# Side-chain swaps in a minibinder against quinol monooxygenase YgiN

The target is the quinol monooxygenase YgiN from Parasphingorhabdus.

Target sequence: MIMVQGWVEIAEQDFATIRPAVADMMKTSASEPGCLHYSFSQDAARPDLFHIVERWKSEADLNAHFQTEHMARFNAALASVKIGKMDVRMYEGEEVRVMMQS

Starting binder sequence: GLLAELSMDQFPILKYLSESDDRDLAREFADAAEELYKNPDDDERPEIRARLRRALKRIRDIAEAASDDDDDESVKRVKRIVKRLLKKLDQ

The predicted pose of the binder on its target:
């Protein structure tokens, strides 16, 4: 299992212009057969800070994700905004146990 | 292949262009790239490849003109990516 975790800074007014593209990216990425989780979330205390969490069955599935039409569409939307600081990391591992689930 | 490499290489280019205030060029590059993904068959799209090549040449010129210091890692990365993509397009 592959986990991607990070954060990116995007000015709040710039994010507002691409919010529909981000929502589409999340929905279409979550539908990929190798995608276990896909989230892009605004920090509760920092409106210009966005957290990234993704889980993939394999690195091959993550590589396939980079080649999708919805990724290219998302990149085209990103061309209209300034991307600030960021830190994104890939981890390989397995779930230890389910701690809570409703 | 070209689409696989282009997908992985787009973000560094877009981030660089966003920092240098070249939004029209970033849009031209991203739109040309998106058109290639919309029709991912084996048939070549020569007009779209030409648009992408033109955008990449302009990005190369900007990156070469902007750096007198080869220690800037973001400029070095963009120069390397653009060189690789242009070589791939000339096949």
């Amino acid at each position: 299992m592959i986990m991607v975790q990070g954060w990116v800074e995007i000015a709040e007014q710039d994010f507002a212009t691409i919010r529909p593209a981000v929502a589409d990216m999340m929905k279409t990425s979550a539908s990929e057969p190798g995608c276990l989780h896909y989230s892009f979330s605004q920090d509760a205390a920092r409106p210009d800070l966005f957290h990234i969490v993704e889980r993939w069955k394999s690195e091959a599935d993550l590589n396939a994700h980079f080649q999708t039409e919805h990724m290219a569409r998302f990149n085209a939307a990103l061309a209209s905004v300034k991307i600030g600081k960021m830190d994104v990391r890939m981890y390989e591992g397995e779930e230890v146990r389910v701690m809570m689930q409703s | 292949g070209l689409l696989a490499e282009l997908s992985m290489d787009q973000f560094p280019i877009l981030k660089y262009l966003s920092e240098s205030d070249d939004r029209d060029l970033a849009r031209e590059f991203a739109d040309a790239a998106e058109e290639l993904y919309k029709n991912p068959d084996d048939d070549e799209r020569p007009e779209i490849r030409a648009r992408l090549r033109r955008a990449l040449k302009r990005i190369r010129d900007i990156a070469e003109a902007a750096s007198d210091d080869d220690d800037d890692e973001s400029v070095k990365r963009v120069k390397r990516i653009v060189k690789r993509l242009l070589k791939k397009l000339d096949q």

All structures and binding effects described here are predictions, not measurements, and may be mistaken.

## 1. Phe11Tyr+Lys15Gln

With Phe11Tyr+Lys15Gln in its first helix, the design is expected to be a weaker binder than its parent, the starting sequence. Phe11 rests against target Leu78, Ile83 and Met86, and Lys15 shares the last two. The variant cannot be placed reliably on the target. A hydroxyl may suit this nonpolar patch poorly, or glutamine may cover it less well than the longer lysine.

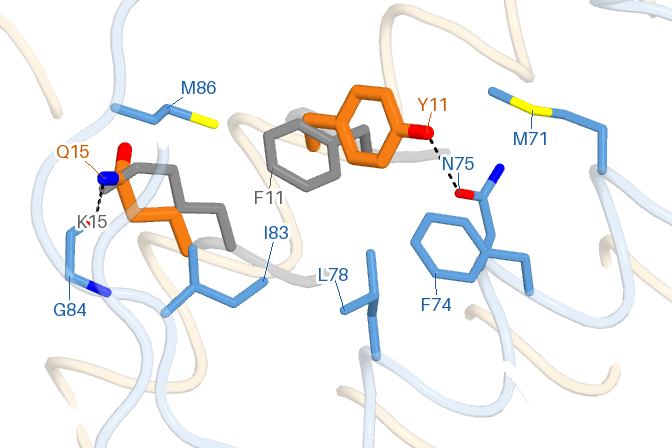
Phe11Tyr+Lys15Gln near target Leu78, Ile83 and Met86, with old side chains in gray, new ones in orange and target residues in blue. Throughout, dashed lines are the polar contacts of just the one model drawn; some don't hold up in repeat predictions, and the text doesn't count them.

## 2. Glu34Asn+Tyr37Leu

Glu34Asn+Tyr37Leu, in the second helix, is also expected to weaken binding. In the parent, Glu34 lies against target Ala72 and Arg73, and Tyr37 against target Gln67 and Ala72. Both replacements are shorter and may fail to reach, although their contacts are uncertain.

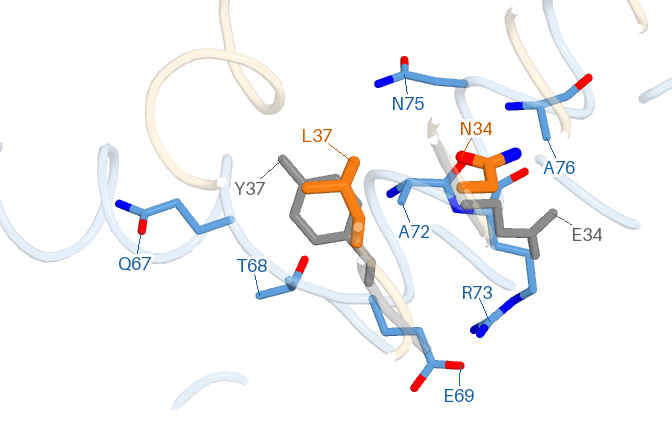
Glu34Asn+Tyr37Leu laid onto the parent's pose, beside target Gln67, Ala72 and Arg73.

## 3. Glu34Asn

Glu34Asn alone is expected to give a weaker binder, so this swap is unfavorable even with Tyr37 intact. No dependable arrangement emerges. Asparagine has one methylene fewer than glutamate and plausibly offers target Ala72 and Arg73 less carbon to lean on.

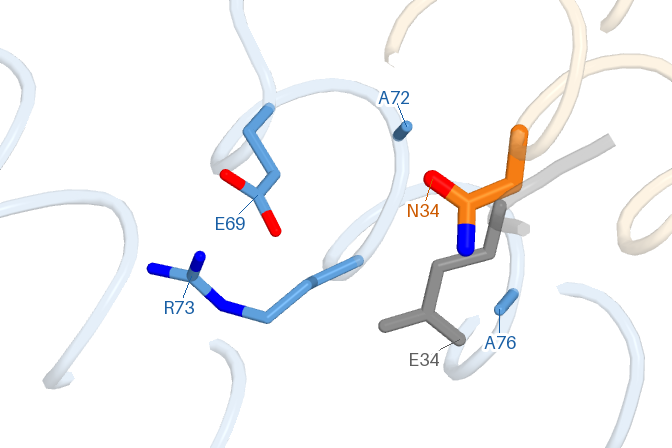
Glu34Asn with target Glu69, Ala72, Arg73 and Ala76.

## 4. Ala4Met

Ala4Met leaves expected binding about the same, and the parent stays. Either side chain meets target Gln67 from the start of the first helix. There appears to be room for methionine, but its extra length finds no new partner.

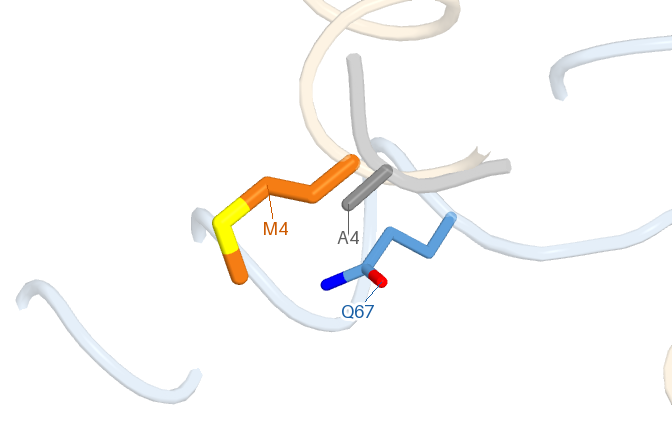
Ala4Met beside target Gln67.

## 5. Ser7Trp+Glu19Trp

A weaker binder is expected from Ser7Trp+Glu19Trp. In the first helix, Ser7 sits against target Phe66 and hydrogen-bonds to its backbone, while Glu19 only grazes target Ile83. Neither tryptophan can be located with confidence. Crowding at the close-set position 7 is a reasonable guess, though either swap could contribute.

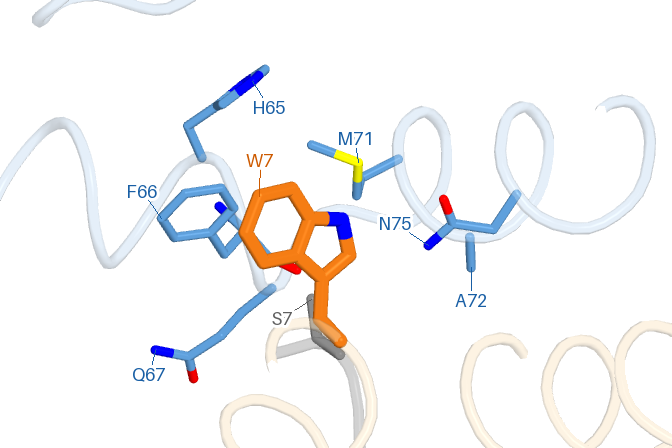
Ser7Trp overlaid on the parent's pose, near target Phe66, Gln67 and Met71.

## 6. Leu14Tyr

Leu14Tyr is expected to bind more weakly than the parent. Leu14, in the first helix, fits against Asn75 and Ala79 on a target helix. The variant's position is unresolved, but a long, rigid ring with a polar tip may not fit where leucine does.

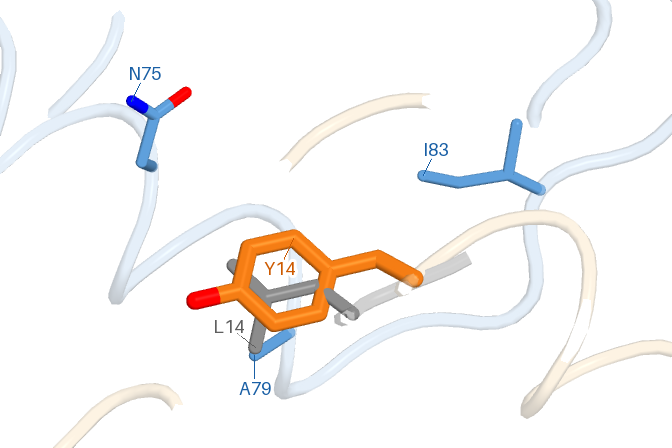
Leu14Tyr with target Asn75, Ala79 and Ile83.

## 7. Ala26Val

Ala26Val is expected to make a far weaker binder. From the second helix, Ala26 meets target Ala79, and the valine variant has no convincing docked arrangement. Contact between two alanines implies closely spaced backbones, which two added methyl groups could push apart.

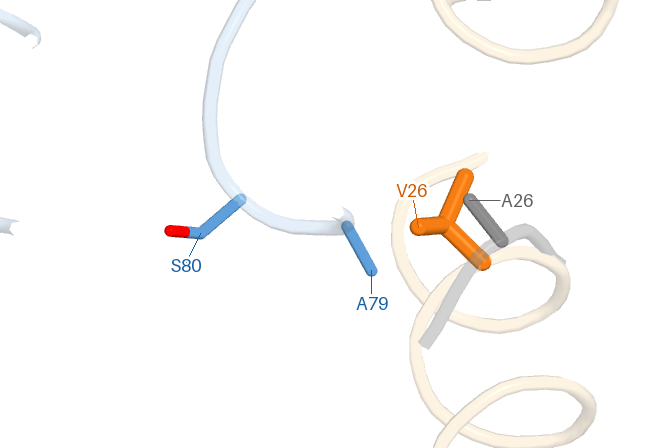
Ala26Val superimposed on the parent's pose, beside target Ala79 and Ser80.

## 8. Ala30Ile

Predicted binding also falls sharply with Ala30Ile, so the starting sequence remains the parent. Ala30 lies one turn beyond Ala26, against target Ala76. Isoleucine's contacts cannot be established, but this seems to be another gap too narrow for a branched side chain.

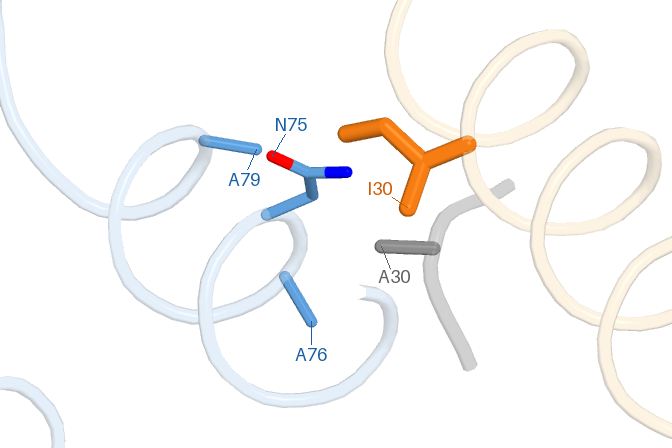
Ala30Ile with target Asn75, Ala76 and Ala79.

## 9. Ser7Gly+Met8Glu

Ser7Gly+Met8Glu is expected to be a far stronger binder and becomes the parent. Gly7 gives up serine's hydrogen bond and now only brushes target Phe66. Glu8, however, settles against Phe66, which Met8 scarcely reached. Removing the serine side chain may let the first helix sit more favorably, with glutamate's methylenes taking over the packing. This round cannot assign the gain to either swap alone.

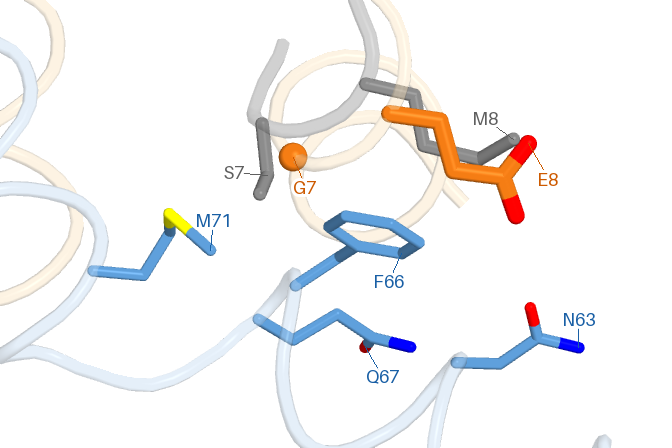
Ser7Gly+Met8Glu near target Asn63, Phe66, Gln67 and Met71.

## 10. Phe11Met+Tyr37Thr

A stronger binder is expected from Phe11Met+Tyr37Thr, and both swaps are carried forward. Met11 keeps target Leu78 and Met86 but lets go of Ile83. Thr37 keeps target Ala72 and trades Gln67 for Glu69, while binder Leu3 now reaches Gln67. Replacing two rigid rings with slimmer side chains may help the helices settle, although their separate effects are unknown.

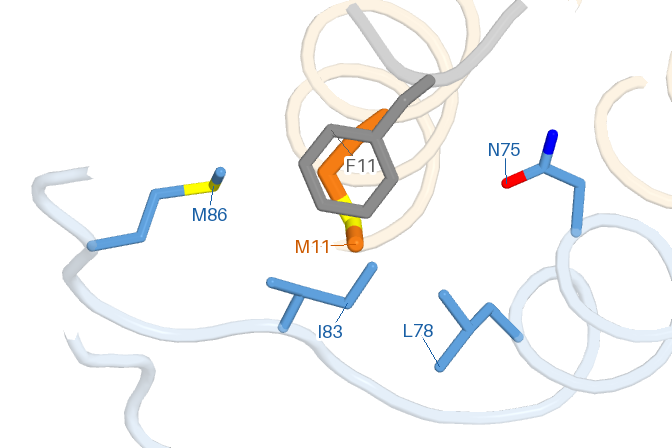
Phe11Met with target Leu78, Ile83 and Met86.

## 11. Leu3Met+Glu34Asp

Leu3Met+Glu34Asp is expected to be a much weaker binder than the new parent. There, Leu3 touches target Gln67, and Glu34 touches target Ala72 and Arg73. The variant yields no trustworthy complex. Aspartate keeps the charge but is as short as asparagine, which suggests that reach matters at position 34, though Met3 may share the blame.

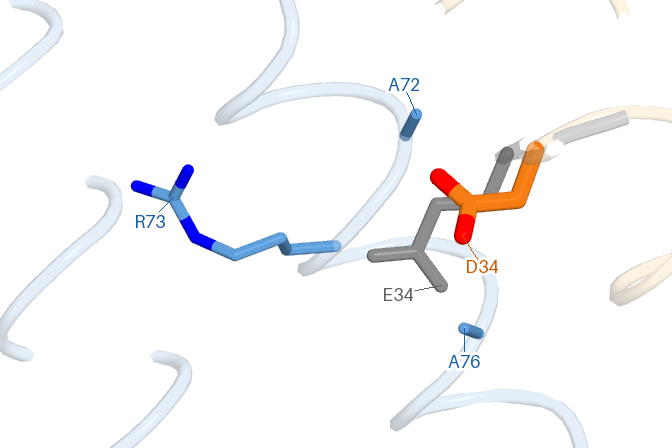
Glu34Asp beside target Ala72, Arg73 and Ala76.

## 12. Leu6Val+Ala30Gly

Much weaker binding is expected with Leu6Val+Ala30Gly. Leu6 only skims target Asn75, whereas Ala30 sits against target Ala76; the new contacts are unclear. Glycine removes the packing methyl, and both replacements favor helices less. Together with round 8, this hints that alanine is the size that suits position 30.

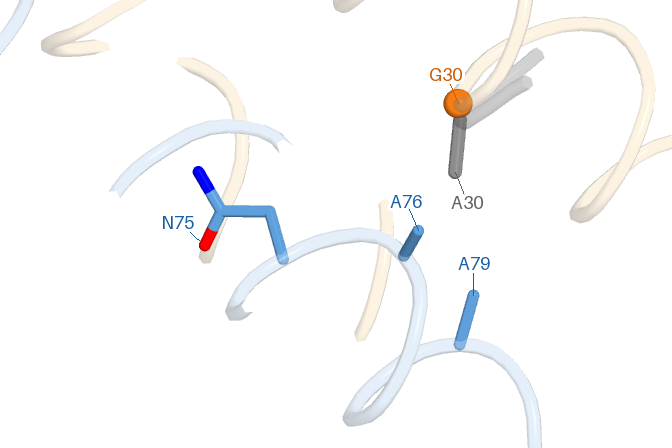
Ala30Gly with target Asn75, Ala76 and Ala79.

## 13. Glu34Leu

Glu34Leu is expected to give a stronger binder, which takes over as parent. Leucine lies against target Ala72 and Arg73, as glutamate did. The site therefore seems to reward nonpolar surface, suited to alanine's methyl and arginine's carbon chain, more than negative charge. Elsewhere, binder Lys15 gains a hydrogen bond to the backbone of target Gly84, and binder Thr37 loses touch with target Glu69.

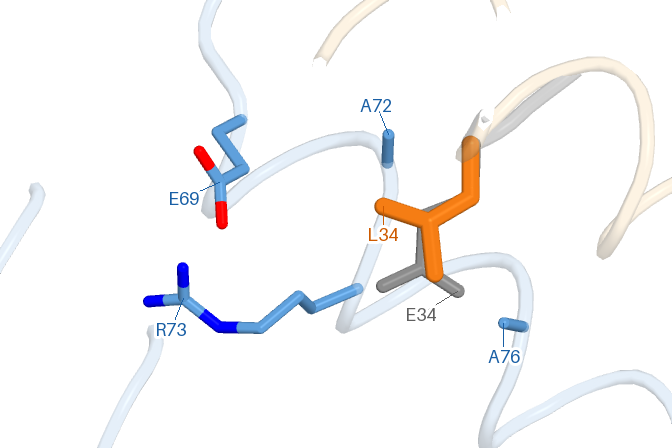
Glu34Leu with target Glu69, Ala72, Arg73 and Ala76.

## 14. Leu3Ile+Lys15Arg

Leu3Ile+Lys15Arg is expected to bind about as well as the parent and is not adopted. Ile3 still meets target Gln67. Arg15 preserves the contacts with target Ile83 and Met86 and the hydrogen bond to Gly84, adding some packing on that glycine. Both conservative replacements appear to do the same jobs as the originals.

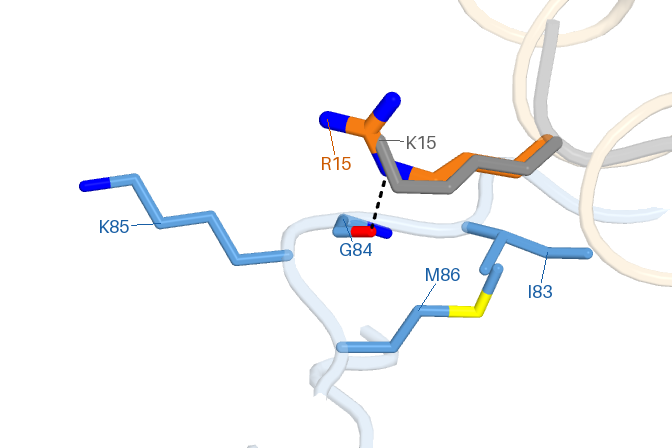
Lys15Arg alongside target Ile83, Gly84, Lys85 and Met86.

## 15. Leu6Lys+Met11Ala

Leu6Lys+Met11Ala is expected to yield a far weaker binder. Lys6 loses leucine's faint contact with target Asn75, and Ala11 no longer holds target Leu78 or Met86. Binder Leu3 also leaves target Gln67, although binder Lys15 picks up target Lys85. Uncovering the nonpolar patch is the likelier cause, but the two swaps are not separated.

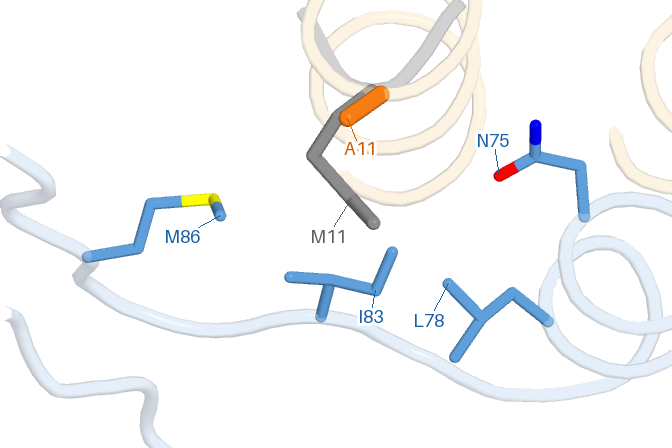
Met11Ala near target Leu78, Ile83 and Met86.

## 16. Pro12Leu

With Pro12Leu, a weaker binder is expected. Neither residue makes a lasting contact with the target, yet binder Lys15 loses its hydrogen bond to target Gly84. Proline may shape the first helix in a way that positions its neighbors.

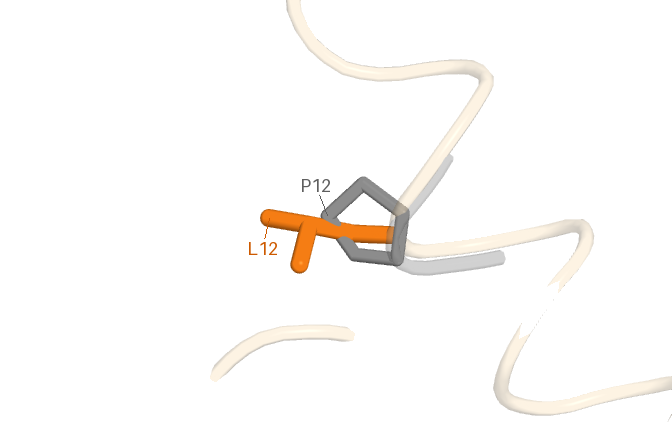
Pro12Leu, with no target residue near enough to be drawn.

## 17. Arg23Gly+Leu34Ala

Arg23Gly+Leu34Ala is expected to weaken binding greatly, and the parent stands. In the second helix, Arg23 lightly touches target Ala79 through Lys82, whereas Gly23 grazes only Ala79. Ala34 loses target Arg73 and hardly reaches Ala72. Binder Lys15 gains contact with target Lys85 but loses its bond to Gly84. Lost packing at position 34 fits the earlier rounds, and glycine may also loosen the helix.

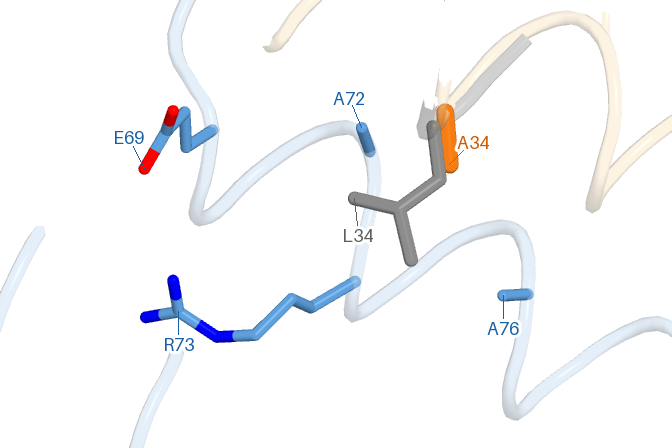
Leu34Ala with target Glu69, Ala72, Arg73 and Ala76.

## The final design and what the target favors

The best design is that of round 13. It carries Ser7Gly+Met8Glu+Phe11Met+Glu34Leu+Tyr37Thr, has a confidently modelled interface and is expected to be a far stronger binder than the start.

Final binder sequence: GLLAELGEDQMPILKYLSESDDRDLAREFADAALELTKNPDDDERPEIRARLRRALKRIRDIAEAASDDDDDESVKRVKRIVKRLLKKLDQ

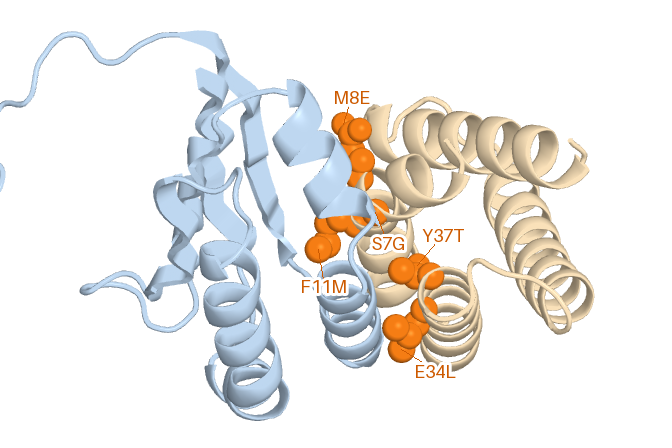
The whole final complex, with the target in pale blue, the binder in pale orange and the side chains that differ from the start as orange spheres.

On the binder's first helix, the predictions favor medium-sized nonpolar side chains at the center: Met11 on target Leu78 and Met86, and Leu14 on target Asn75 and Ala79. Position 15 suits lysine or arginine, both long enough to cover target Ile83 and Met86 and bond to the Gly84 backbone. Gly7 and Glu8 are favored as a pair beside target Phe66, while positions 3 and 4 tolerate some variation against target Gln67. Gln10 meets target Asn75, and Ser18 meets target Lys82 and bonds to the Ile83 backbone, but neither position is tested.

On the second helix, the predictions favor alanines at 26 and 30, facing target Ala79 and Ala76, and leucine at 34 against target Ala72 and Arg73. Thr37, adopted together with Met11, also touches Ala72, and the untested Lys38 rests on target Glu69.

The predictions disfavor branched side chains at 26 or 30, tyrosine at 14, short side chains at 34 and leucine in place of Pro12. Less certainly, since the evidence comes from paired swaps, they also argue against tryptophan at 7, tyrosine or alanine at 11, and glycine at 23 or 30.